The target is a bacterial ABM domain-containing protein. Its binding site is a mostly helical surface, with nonpolar side chains bordered by charged ones, and the binder is a 70-residue minibinder.

Target sequence: MHARVVTVQIRPGKMSGAVLIYRDAVLPLLERQKGFSGARLLTDLSTGRGLLLTLWESEADMRAVEASGVFQEEIARFQPVLGAPPSRDYYEVSVSSQAGRWA

Starting binder: MTAEERYRRIKALIERALAEGKISAEYARLFSDLFDDLLAEHEPGEEPTPEEEQLYEILEDKLIRALEKQ

Backbone model:
Amino acid sequence: MHARVVTVQIRPGKMSGAVLIYRDAVLPLLERQKGFSGARLLTDLSTGRGLLLTLWESEADMRAVEASGVFQEEIARFQPVLGAPPSRDYYEVSVSSQAGRWA
Amino acid sequence: MTAEERYRRIKALIERALAEGKISAEYARLFSDLFDDLLAEHEPGEEPTPEEEQLYEILEDKLIRALEKQ
Repeated sequence: MHARVVTVQIRPGKMSGAVLIYRDAVLPLLERQKGFSGARLLTDLSTGRGLLLTLWESEADMRAVEASGVFQEEIARFQPVLGAPPSRDYYEVSVSSQAGRWA
Repeated sequence: MTAEERYRRIKALIERALAEGKISAEYARLFSDLFDDLLAEHEPGEEPTPEEEQLYEILEDKLIRALEKQ
């Protein structure tokens, strides 16, 4: 399993709009891609920083999405709320765990 | 279409979807706030940017689909 992490800077006052755009415009695009295995949007309201974590079944699936122009489309949909150019980083998921249940 | 005309079109859909119970009042407010912000960055008579127009189309399609559900 592999992860792509996109780091974004959201313009002041635009975080709620960014969350809406992610949920309704960006996530549906990603969910249609081969090998999509999950996503998380992480946000820090105090800094305006966001991390778009997208999980893929394989590195090949992740690289195919990058080569297809999907990332450019993803960022175009975010463009109205971005305050800086985004960056991308890639990882192998070496350890994962399920959130514990407490009694 | 000017940014203002585009804004009025999506605001009408938001209001209709809210009135028909297809979206919550909170969701309607979040949609409205986003598009208020987008409009505020334009001078009168300007058109939406291509990126804004694409976003309008995507979110409009979701509202239309919600209104088409029984």

All structures and outcomes here come from a structure prediction model, so real binding may differ.

The binder meets the target with its second and third helices. Its F31, L34 and L55 cover the patch formed by target L20 and I21, while its Y27, L59 and K62 gather around target D24. Each candidate is made from the best design so far, called the parent, and compared with it.

With the starting binder as the baseline, Y27R plus K62F sharply lowers predicted affinity. In the parent, Y27 on helix 2 hydrogen-bonds to target D24, and K62 on helix 3 rests against the same aspartate. The candidate cannot be placed reliably, so its contacts are unknown, but trading lysine for a nonpolar ring beside an acid could be costly.

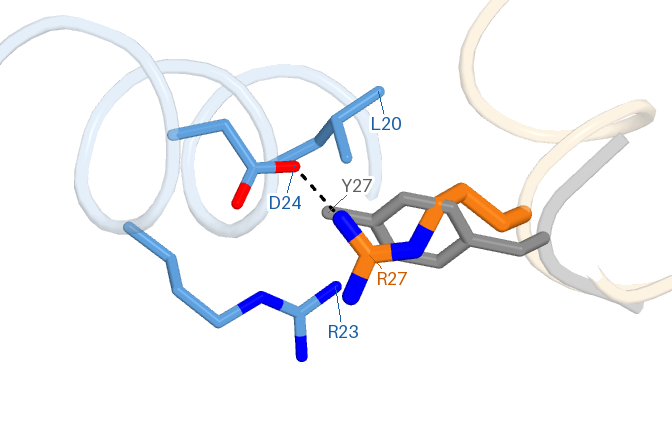
Y27R near target L20, R23 and D24, with the old side chain gray, the new one orange and target residues blue. Here and below, any dashes link polar atoms that lie close in one sampled model; the text goes by what most predictions agree on, which may be fewer bonds.

The F31I and L34F candidate looks like a big improvement in modelled binding. Both replacements sit on helix 2. I31 still touches target L20, while F34 keeps leucine's contacts with L20 and I21 and also reaches G17. Glycine has no side chain, so it plausibly leaves room for a broad ring, though either replacement could be responsible. Both carry forward.

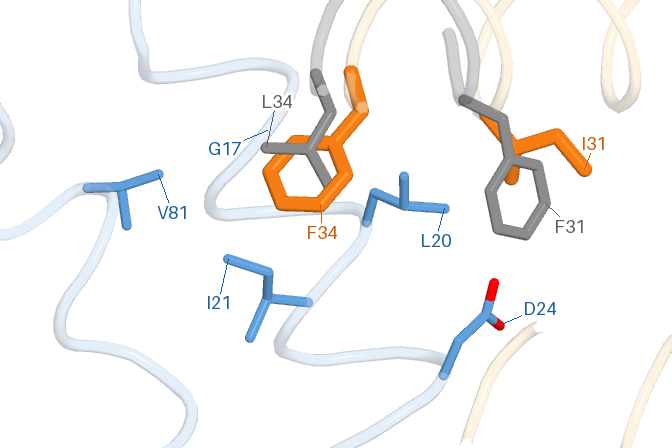
L34F and F31I with target G17, L20, I21, D24 and V81.

For D37Q with K62H, predicted binding heads steeply downward. Binder D37 only grazes target K14 in the parent, while K62 lies against D24. No dependable bound structure emerges. Histidine is shorter than lysine and mostly neutral, so it may suit the aspartate less well.

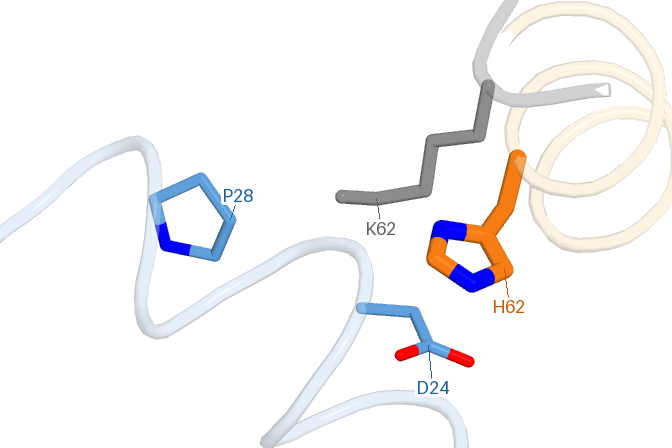
K62H with target D24 and P28.

In the E52F and L55Q candidate, the computed interaction is greatly weakened. On the parent's helix 3, E52 just brushes target P80, and L55 sits against I21 and P80. The new arrangement is uncertain, but a polar amide seems a poor substitute for leucine between those nonpolar residues.

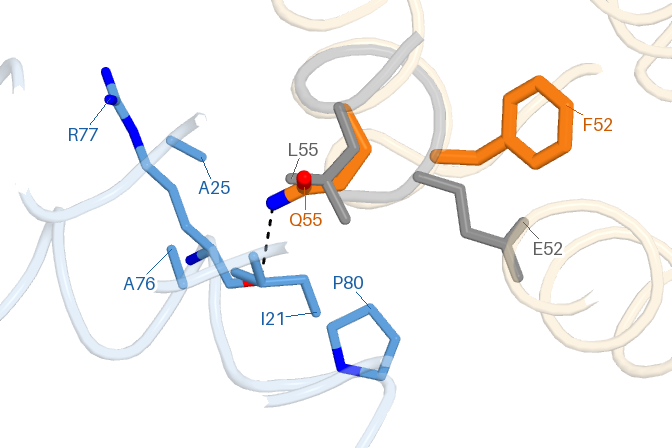
L55Q and E52F with target I21, A25, A76, R77 and P80.

Relative to the parent, I31F plus D37W cuts expected affinity substantially. Position 31 touches target L20 either way. Tryptophan at 37 turns a glancing contact with target K14 into packing against K14 and V81, but binder L55 loses target P80. The added bulk may shift how the helices sit.

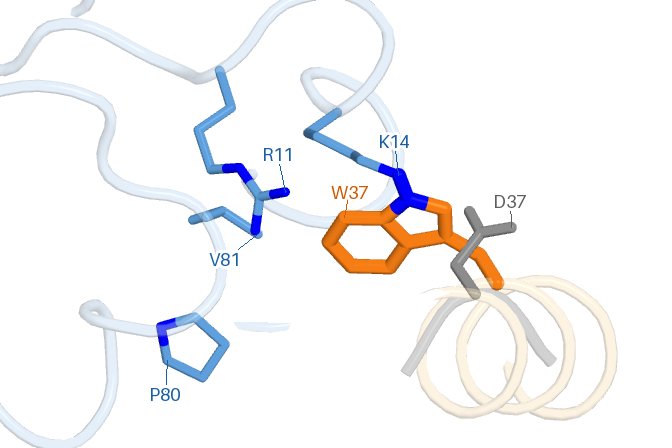
D37W with target R11, K14, P80 and V81.

The L38H and L55Y candidate looks like a long step backward in predicted binding. In the parent, L38 skims target P80, and L55 touches both it and I21. The model finds no convincing placement for the candidate. Rigid, more polar rings may fit this nonpolar area badly.

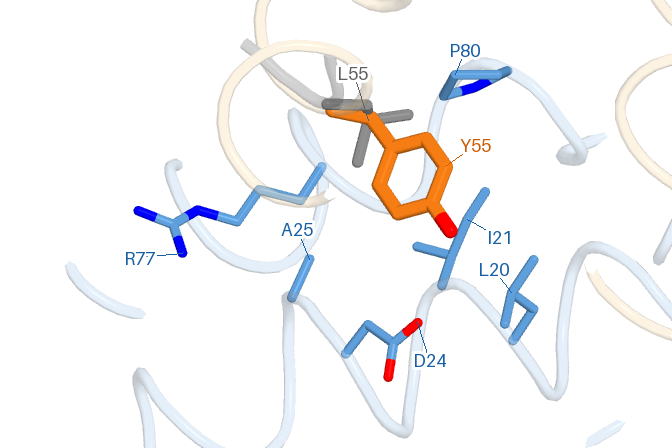
L55Y with target L20, I21, D24, A25, R77 and P80.

With Y27R and E51S, expected binding moves upward. Arginine gives up tyrosine's packing against target R23 and D24, and exchanges its hydrogen bond to D24 for a salt bridge, a pairing of opposite charges. On helix 3, position 51 leaves target Q79, and the small serine hydrogen-bonds to the backbone of A76 and touches P80. Either change could help, and both enter the parent. Arginine's acceptance here also casts suspicion on K62F in the first candidate.

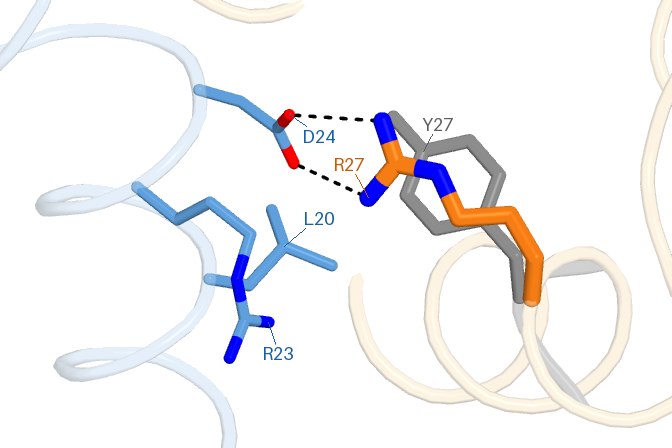
Y27R with target L20, R23 and D24.

In the D37E and L59A candidate, the modelled interaction is weakened. The longer acid at 37 still hardly reaches target K14. Alanine at 59, on helix 3, loses leucine's contact with target D24, which seems the likelier cause.

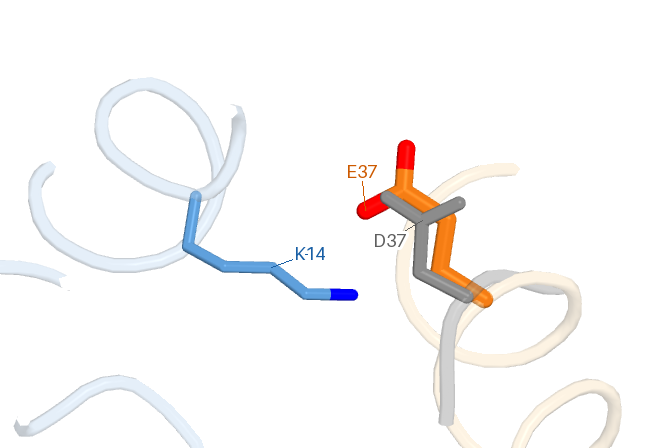
D37E with target K14.

Against the parent, L30F plus I31F lowers predicted affinity. Both old side chains only brush target L20. Now F30 lies against S16, V19 and L20, and F31 against L20 and D24. The packing is more extensive, so the contacts do not explain the decline.

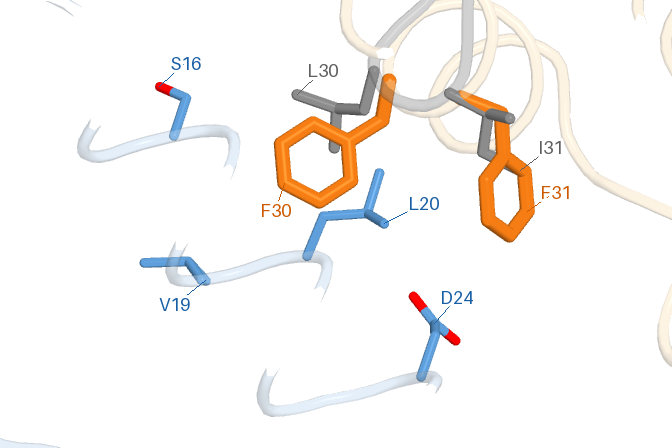
L30F and I31F with target S16, V19, L20 and D24.

The S51M and K62N candidate looks like a step backward in computed binding. Methionine keeps touching target P80 but has no hydroxyl to bond with the A76 backbone. Asparagine hydrogen-bonds to target D24 but lacks lysine's charge. Contacts also shift elsewhere: binder F34 trades target G17 for P80, and binder L55 loses I21. Any of these losses could contribute.

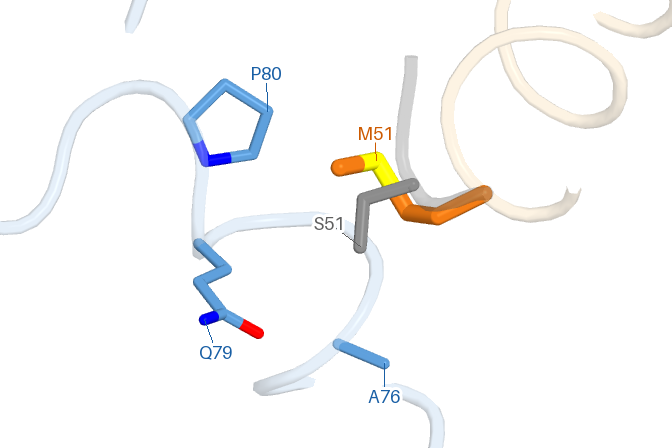
S51M with target A76, Q79 and P80.

For R27K with Q54R, the direction of predicted binding is sharply downward. Lysine keeps the salt bridge to target D24. On helix 3, arginine turns glutamine's hydrogen bond with target E73 into a salt bridge and touches A76, while binder L59 slips off D24. These contacts do not readily account for so large a drop.

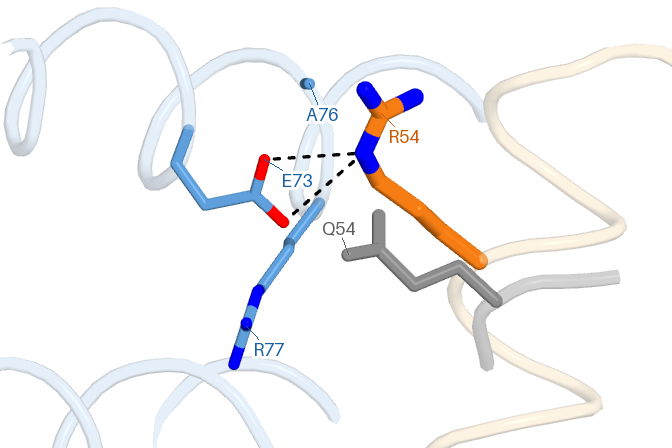
Q54R with target E73, A76 and R77.

In the L30E and L59F candidate, the expected interaction is strengthened. Where L30 only grazes target L20, glutamate rests against it and forms a salt bridge with R23. Its short hydrocarbon stretch and charged tip appear to suit this border between nonpolar and charged surface. F59 keeps target D24 and adds L20, and binder K62 gains a salt bridge to D24. This candidate becomes the parent.

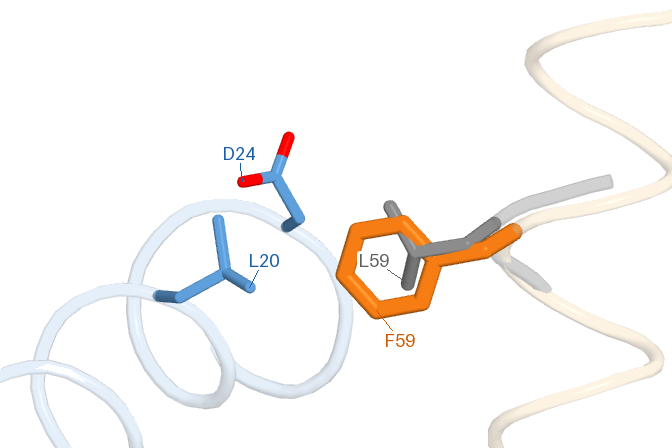
L59F with target L20 and D24.

With that parent as the baseline, E41D plus F59V reduces modelled affinity. The shorter acid on helix 2 retains the salt bridges to target R11 and K14. Valine loses phenylalanine's contacts with target L20 and D24, and binder K62 loses its salt bridge and backbone hydrogen bond to D24. Like alanine, valine may be too short for position 59.

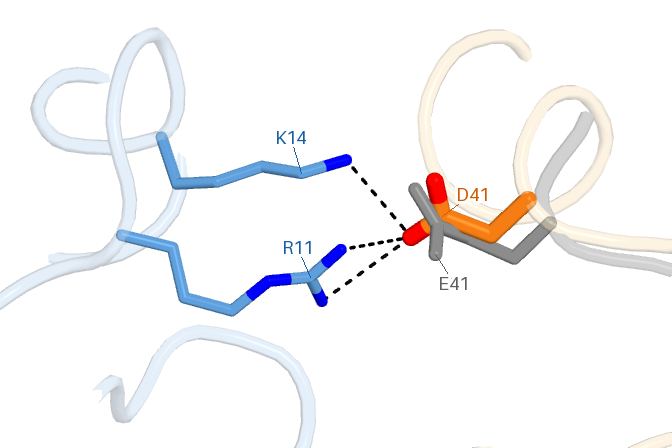
E41D with target R11 and K14.

The E30Y and E52I candidate looks like a setback for predicted binding. Tyrosine keeps target L20 and hydrogen-bonds to the S16 backbone, but gives up the salt bridge with R23. Isoleucine firms up a light contact with target P80, while binder L38 loses P80 and binder K62 loses its salt bridge. The new contacts may not repay the lost charge pairing.

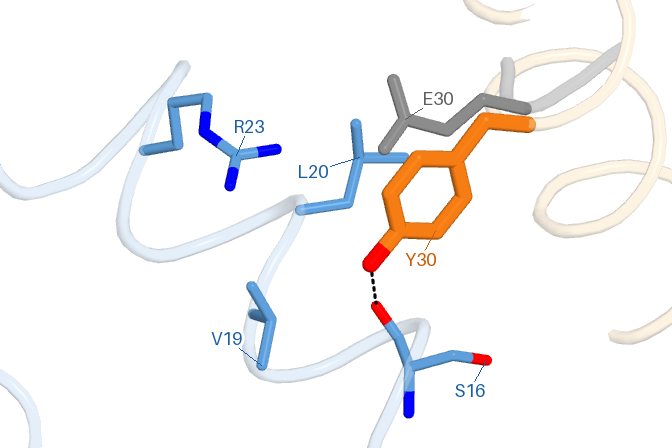
E30Y with target S16, V19, L20 and R23.

For P44E with F59L, computed binding stays about level. Position 44 lies in a binder loop and has no lasting target contact before or after. Leucine at 59 keeps target D24 but drops L20, and binder K62 loses its polar bonds to D24. Unless P44E compensates, those contacts seem dispensable, which points to L30E as the main source of the earlier gain. The parent is kept.

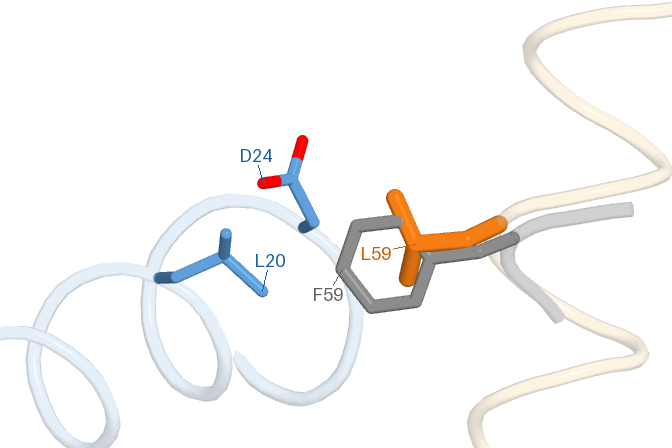
F59L with target L20 and D24.

In the E30L and K62R candidate, the predicted interaction is weakened. Leucine loses the salt bridge to target R23 and scarcely reaches L20. Arginine still pairs with target D24, though without lysine's hydrogen bond to its backbone. Since the previous candidate sheds that bond at no apparent cost, losing E30 is the likelier explanation.

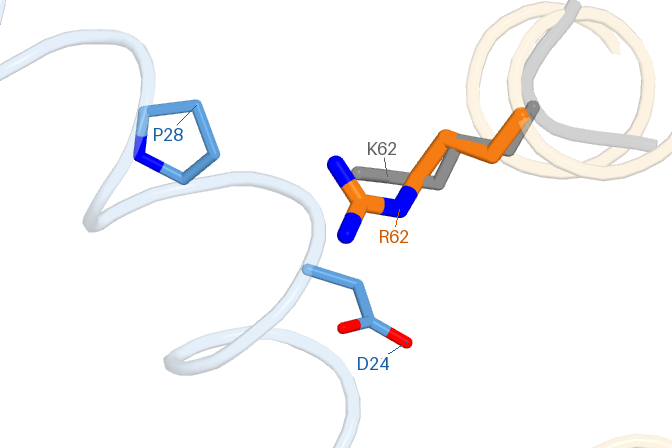
K62R with target D24 and P28.

The best design overall carries Y27R, L30E, F31I, L34F, E51S and L59F. It has a confidently modelled interface and is predicted to bind far better than the starting binder.

Final binder: MTAEERYRRIKALIERALAEGKISAERAREISDFFDDLLAEHEPGEEPTPSEEQLYEIFEDKLIRALEKQ

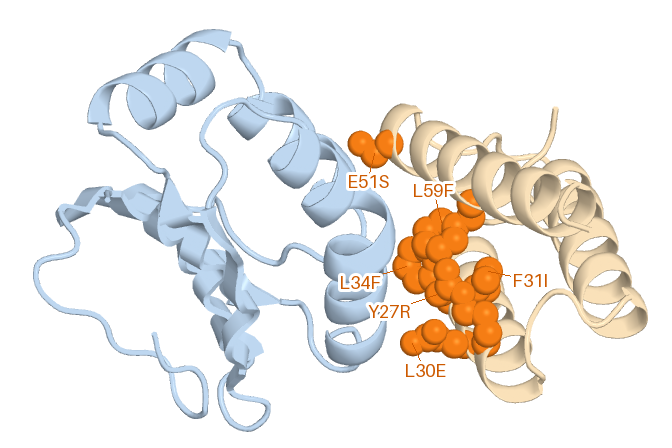
The whole final complex, with the target pale blue, the binder pale orange and side chains that differ from the start as orange spheres.

The predictions favor a nonpolar center on the binder: F34 over target G17, L20 and I21, L55 against I21 and P80, and L38 and I58 packing alongside. Position 59 appears to need the reach of leucine or phenylalanine. Around this center, they favor complementary charges, with binder R27 and K62 at target D24, E30 at target R23, and E41 at target R11 and K14. Neutral polar side chains complete the site, with binder S51 bonding to the target's A76 backbone and Q54 to its E73.

Because the replacements come in pairs, advice on any single position is an inference. With that caution, the predictions favor keeping lysine at 62, glutamate at 30 and isoleucine at 31. They argue against polar residues at 55, short side chains at 59, the R27K and Q54R combination, and extra aromatic bulk at 30, 31 or 37, even where it touches more of the target.